# Fitting a minibinder to a MarR family regulator

A surface that mixes oily and charged side chains sets a binder two tasks: covering the nonpolar patches, and giving nearby polar groups either a partner or access to water. Here that surface belongs to a MarR family DNA-binding transcriptional regulator from Actinomycetes, and the binder is a 90-residue helical miniprotein. All structures and outcomes below are computed predictions, with nothing measured in the laboratory.

Target sequence: MAETDELVDALAQLSFAVVAALTEVAGRYDMSVVQVRLLGVLRDREPSMSTLGRHLGLDKSSVSGLVDRAQRRGLITRTPSPTDRRSSYVSMTDTGQALATRIAAEFATSIEALTEGLSPDERRLLTTLATRIVSADVH

Starting binder: SKAEKRRLYKRLLRIQLKFVKAVLKGDQEGLKEVHEELKRLYEEAKGFLTEEERRAVEEFLRLGPKDGEYNERDIARAAEVMNKRLASKD

The binder meets the target through its helices 1 and 4. Each mutant carries one substitution in the binder and is compared with the baseline, the best design so far. Only a mutant that is superior by the score replaces the baseline.

## Helix 4 and the target's long N-terminal helix

What does E80→D, which shortens an acidic side chain in helix 4, do to the starting design? The predicted effect is neutral. E80 only grazes the target's A20, and aspartate makes no lasting contact. There seems to be little to lose, and the baseline stays.

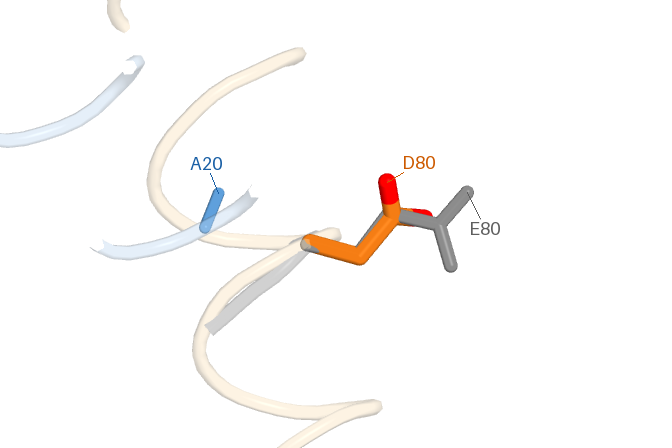
E80→D near the target's A20, with the old side chain in gray, the new one in orange and the target in blue. Only one of the repeated predictions is pictured each time, with dashes for its possible hydrogen bonds; the text counts only contacts that most of the models share.

What follows from N83→L, one turn along the same helix? The modelled interface improves greatly, and this mutant becomes the baseline. N83 lies against the target's F16, A17 and A20 and hydrogen bonds to the backbone of A17, whereas leucine has no consistent partner. The binder's L13, A76 and A79 also lose contact with the target's A12, T23 and A20, respectively. These losses do not explain the gain. Possibly removing the asparagine lets the binder settle into a more favorable position.

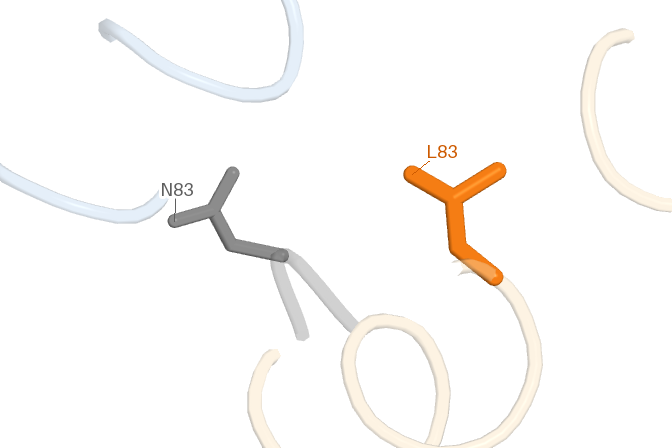
N83→L, with the old binder laid onto the new pose and no target residue near enough to draw.

How does R73→K, which keeps a positive charge in helix 4, compare with the new baseline? It is inferior by the score. R73 rests on the target's E24 and G27, forming a salt bridge with E24 and a hydrogen bond to the G27 backbone, although it also lies near the like-charged R28. Lysine gives all this up and merely brushes the target's D30. Charge alone apparently cannot hold a side chain in this spot.

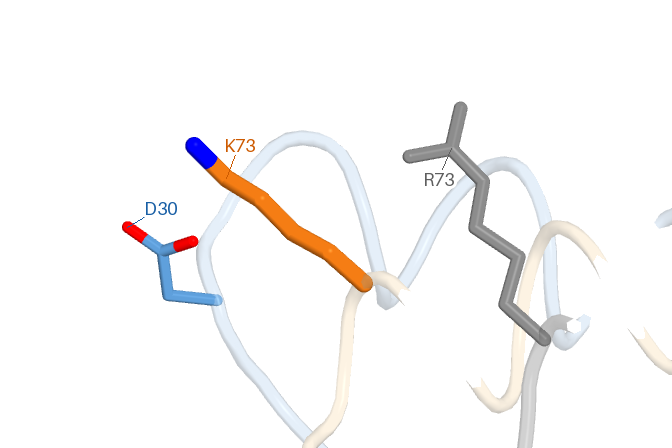
R73→K and the target's D30, with the old binder laid onto the new pose.

What if the side chain is cut back to a methyl group, with R73→A? The predicted effect is negative. Alanine removes any repulsion from the target's R28, but it makes no stable contact at all. Leaving the target's E24 and G27 uncovered probably costs more than that relief is worth.

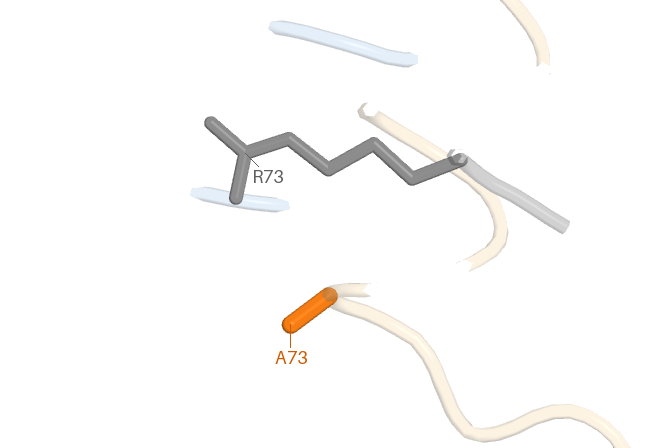
R73→A, with the old binder laid onto the new pose and no target residue within drawing range.

Where does R73→L leave the design? It is about level by the score, so arginine stays. Leucine can form neither the salt bridge nor the hydrogen bond, but it nestles against the target's T23 and E24. The salt bridge therefore seems replaceable: nonpolar contact, with no positive charge beside the target's R28, may be an even trade.

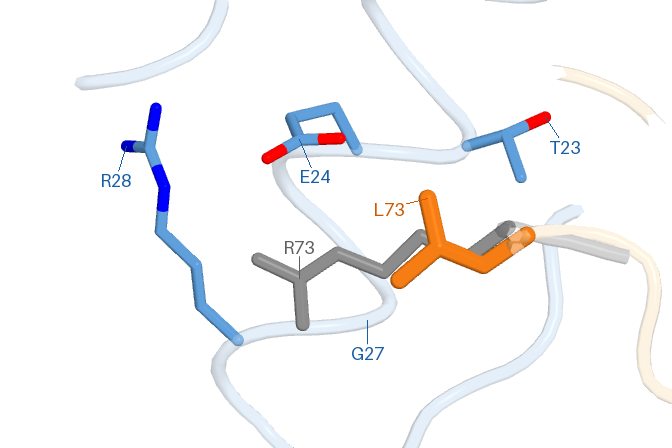
R73→L beside the target's T23, E24, G27 and R28.

What happens with A76→Y, in the middle of helix 4? The modelled interface deteriorates sharply. A76 sits against the target's A20. Tyrosine keeps that contact, reaches the target's F16 and E24, and hydrogen bonds to E24. The additions look attractive, but an alanine facing an alanine suggests closely spaced helices, which a large ring may wedge out of position.

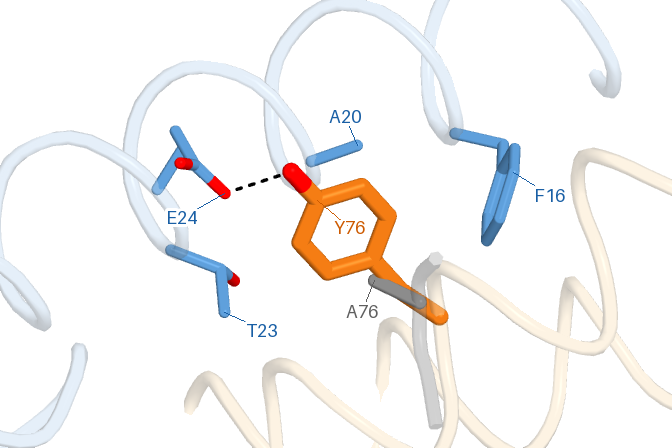
A76→Y among the target's F16, A20, T23 and E24.

What is the effect of reversing a charge early in helix 4, with E72→R? The mutant is far inferior by the score. E72 lies on the target's S32 and hydrogen bonds to the backbone of V33. Arginine still touches S32 but loses the bond, and a new contact between the binder's R73 and the target's T23 does not compensate. The target's V33 lies at the start of a helix, where exposed backbone NH groups probably favor an acceptor such as carboxylate.

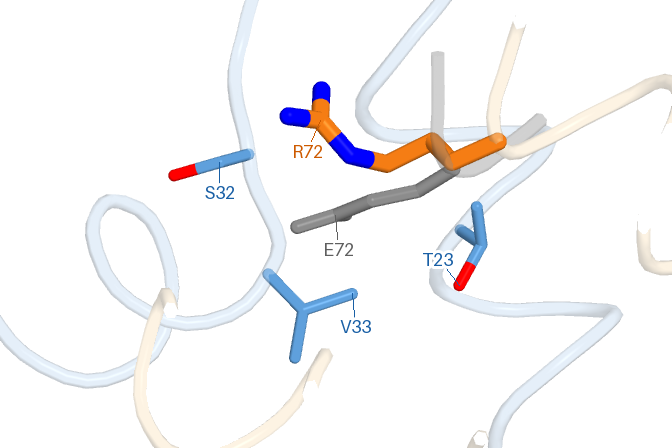
E72→R next to the target's T23, S32 and V33.

## The two helices around the target's F16 and E24

How does Q16→H fare in helix 1? The predicted effect is negligible, and the baseline is unchanged. Q16 leans on the target's F16, while histidine touches S15, F16 and V19 and hydrogen bonds to S15 and the F16 backbone. The binder's Y9, L12 and L13 gain contacts with the target's D9, F16 and A12, respectively, but the binder's V20 loses F16. The cost of burying a polar ring, together with that loss, may cancel the gains.

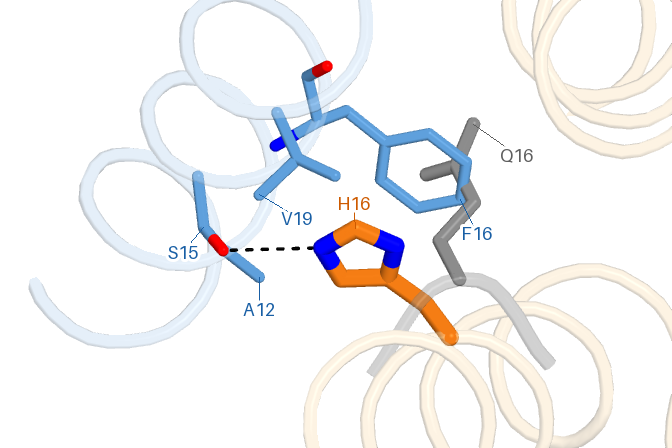
Q16→H with the target's A12, S15, F16 and V19.

What does one extra carbon in helix 1, from V20→I, bring? The modelled interface deteriorates. Valine and isoleucine both press on the target's F16 and V19, and the mutant even gains a salt bridge from the binder's R73 to the target's D30. The contacts offer no clear explanation, though the space may simply fit valine more closely.

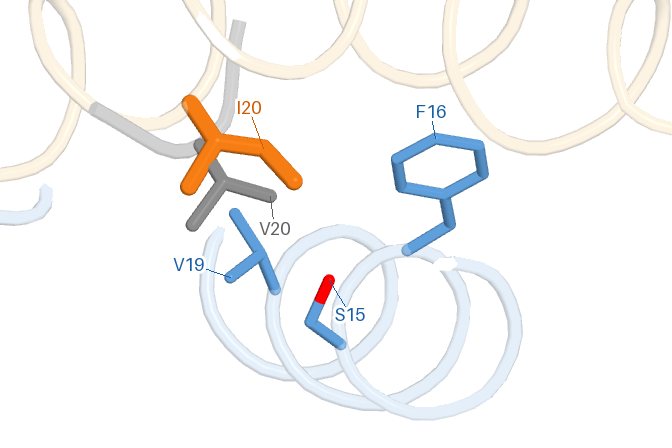
V20→I facing the target's S15, F16 and V19.

What comes of removing a charge from helix 4 with R77→Q? The mutant and the baseline are about equal by the score. R77 forms a salt bridge with the target's E24, which glutamine hardly reaches. This pairing seems dispensable, perhaps because water competes for it and the binder's R73 is also available to E24. R77 is retained.

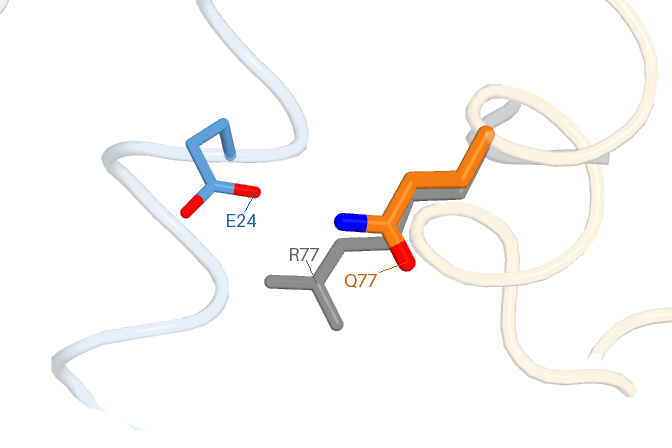
R77→Q near the target's E24.

How does helix 4 respond to A79→N? The modelled interface is essentially unchanged, so alanine remains. Both side chains touch the target's F16, and the amide adds no hydrogen bond to the target. This position appears to have room for a slightly larger, polar group without rewarding it.

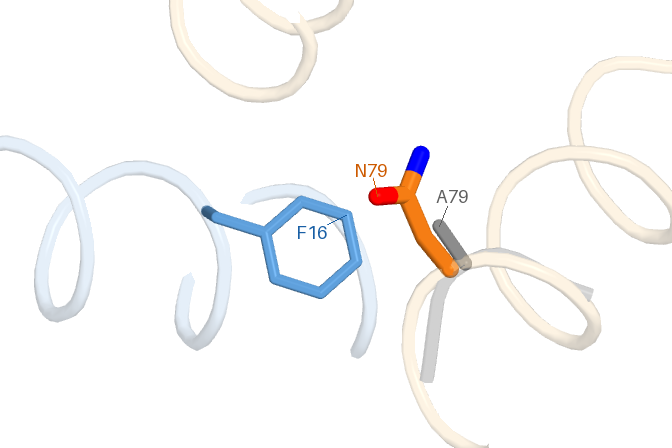
A79→N beside the target's F16.

## Around the target's T23 and V33

What does V23→Y, near the end of helix 1, do? The predicted effect is strongly negative. The binder's V23 fits against the target's V19 and V33, bridging two helices with a compact nonpolar group. With tyrosine, the model finds no reliable way to place the binder, so its contacts cannot be interpreted. The ring is most likely too large for the gap.

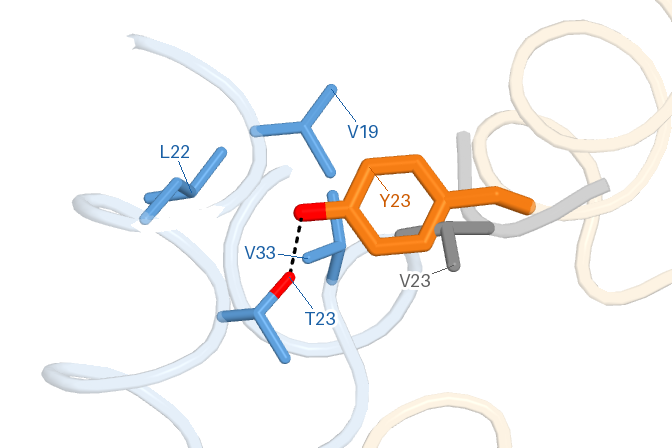
V23→Y with the target's V19, L22, T23 and V33.

How does E72→K turn out in helix 4? The modelled interface deteriorates severely. Lysine loses both the contact with the target's S32 and the hydrogen bond to the V33 backbone, and rests on T23 instead. Like arginine, it cannot accept a hydrogen bond, which supports the idea that this site calls for an acceptor.

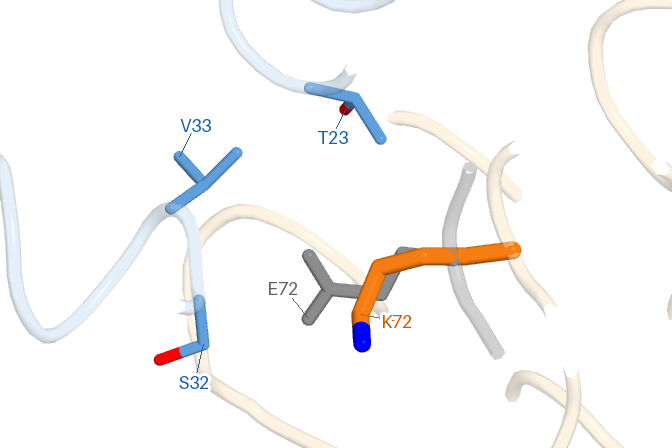
E72→K alongside the target's T23, S32 and V33.

What about A76→W in the same helix? It is inferior by the score, by a wide margin. Tryptophan extends alanine's contact with the target's A20 to F16 and E24, as tyrosine does, but forms no hydrogen bond. Since both rings fare badly, with or without that bond, bulk is the likely common cause.

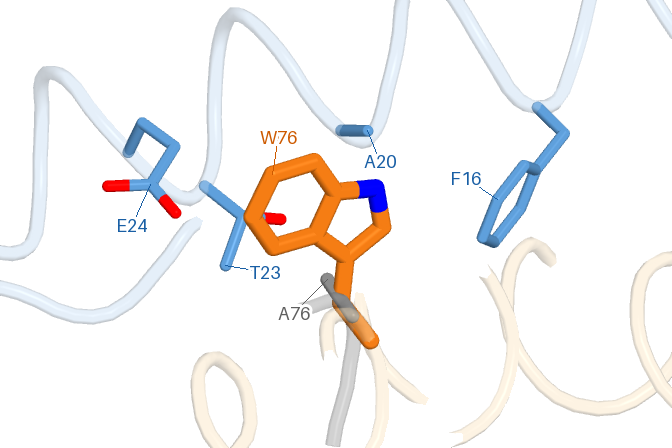
A76→W among the target's F16, A20, T23 and E24.

What does the same ring do one turn earlier, in R73→W? The predicted effect is negative. Tryptophan gives up arginine's salt bridge to the target's E24 and hydrogen bond to G27, and lies on T23 and E24. Leucine touches the same two residues without a penalty, so the contacts alone do not explain the difference. A broad, rigid ring may fit this surface less well.

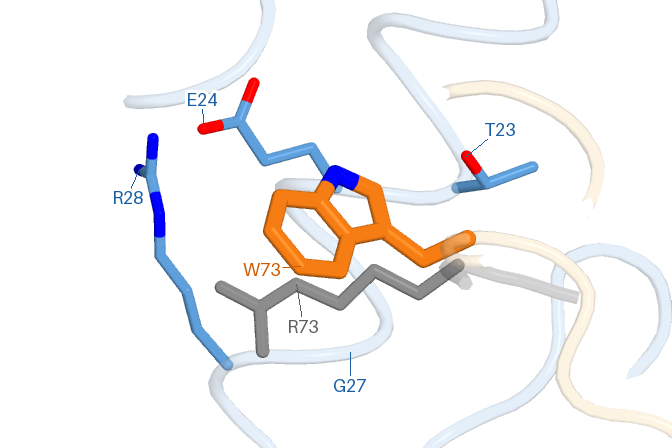
R73→W by the target's T23, E24, G27 and R28.

What if the substitution at binder position 72 is uncharged, E72→L? The predicted effect is heavily negative. Leucine moves to the target's T23, abandoning S32 and the V33 backbone. An added positive charge therefore cannot be the whole problem at this position. All three replacements lose the carboxylate and its backbone hydrogen bond, and that shared loss is the simplest explanation.

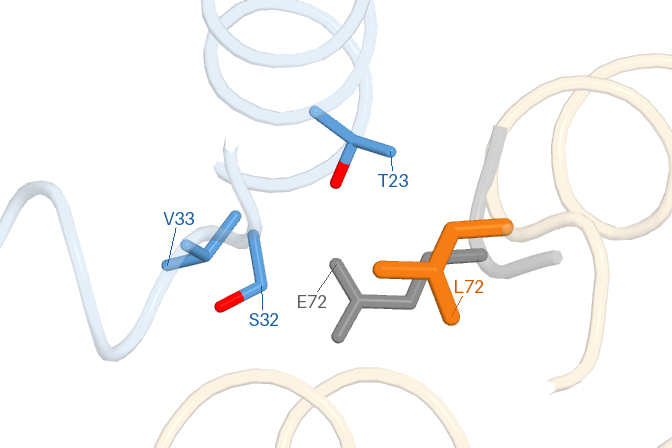
E72→L near the target's T23, S32 and V33.

## Helix 1 and the loop that follows it

What is the result of L13→Y in helix 1? The mutant is inferior by the score. L13 lies against the target's D9 and Q13. Tyrosine hydrogen bonds to D9 and touches A12 and F16, but leaves Q13. The binder's R73 also gains a salt bridge to the target's D30, and its A76 reaches the target's T23. These gains do not account for the decline, though changes so far away suggest that the ring nudges the whole binder.

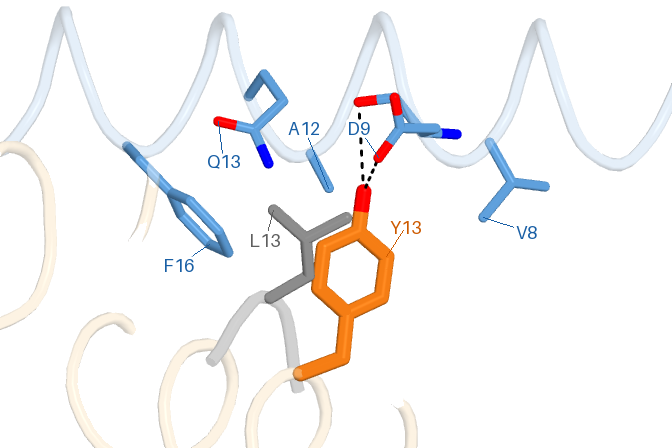
L13→Y with the target's V8, D9, A12, Q13 and F16.

How does G26→L affect the design from the loop after helix 1? The modelled interface deteriorates drastically. Glycine only skims the target's V34. Leucine makes contact with the target's V34 and L58, but the binder's K25 loses its own contact with L58. Glycine can adopt backbone angles that are unfavorable for leucine, so the substitution may distort the turn as well as displace its neighbor.

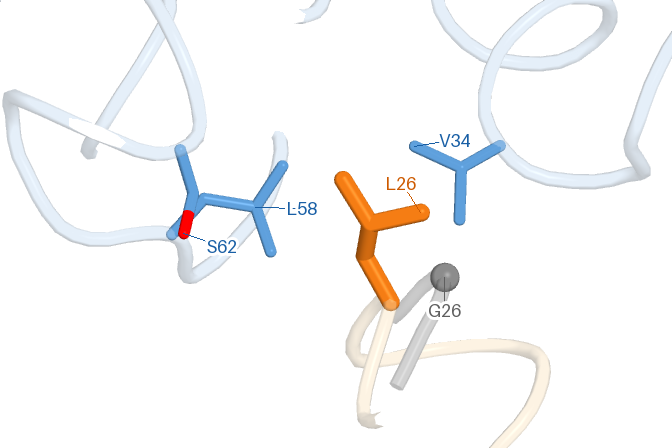
G26→L next to the target's V34, L58 and S62.

What does Q16→L do in helix 1? The predicted effect is positive, and the mutant becomes the baseline. Leucine rests on the target's F16, as glutamine does, but offers the aromatic ring a wholly nonpolar side chain. Across the interface, the binder's A76 now touches F16 and its L83 reaches the target's Q13. Given histidine's neutral result, a snug hydrophobic fit seems more useful here than extra hydrogen bonds.

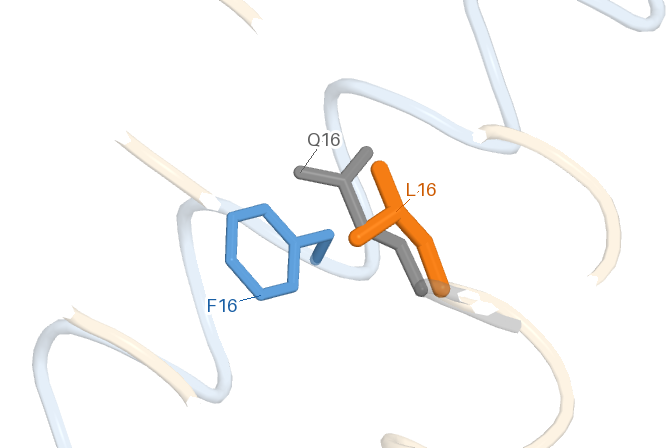
Q16→L against the target's F16.

## The assembled interface

The best design carries N83→L and Q16→L. It is far superior to the start by the score, and its interface is predicted with confidence.

Final binder: SKAEKRRLYKRLLRILLKFVKAVLKGDQEGLKEVHEELKRLYEEAKGFLTEEERRAVEEFLRLGPKDGEYNERDIARAAEVMLKRLASKD

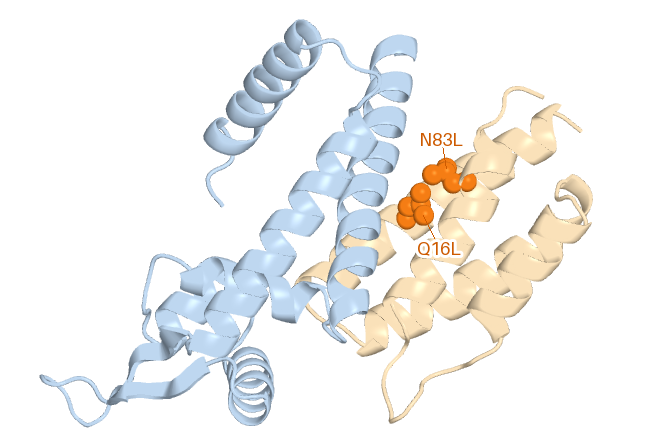
The whole final complex, with the target in pale blue, the binder in pale orange and the side chains that differ from the start as orange spheres.

The predictions favor a close, largely nonpolar fit around the target's F16, which is enclosed by the binder's L16, F19, V20, A76, A79, E80 and L83. Leucine is preferred to glutamine at position 16 and to asparagine at 83, although the large gain at 83 has no direct explanation in its contacts. Compact side chains suit the tight spots: valine at binder positions 20 and 23 against the target's V19, alanine at 76 against the target's A20, and glycine in the loop at 26. Leucine at 13 lies along the target's D9 and Q13.

Among polar contacts, the predictions most clearly favor the binder's E72, hydrogen bonded to the backbone of the target's V33. Position 73 does best with arginine or leucine lying against the target's E24, while 77, 79 and 80 tolerate the modest changes tried. The binder's R6 and K10 pair with the target's D9, and its L24 and K25 hydrogen bond to the target's R37 and G57, but none of these positions is varied here.

The models argue against replacing E72, enlarging V20 or G26, putting lysine or alanine at 73, or placing large aromatic rings at binder positions 13, 23, 73 and 76. On this target, extra contacts alone are a poor guide to predicted binding.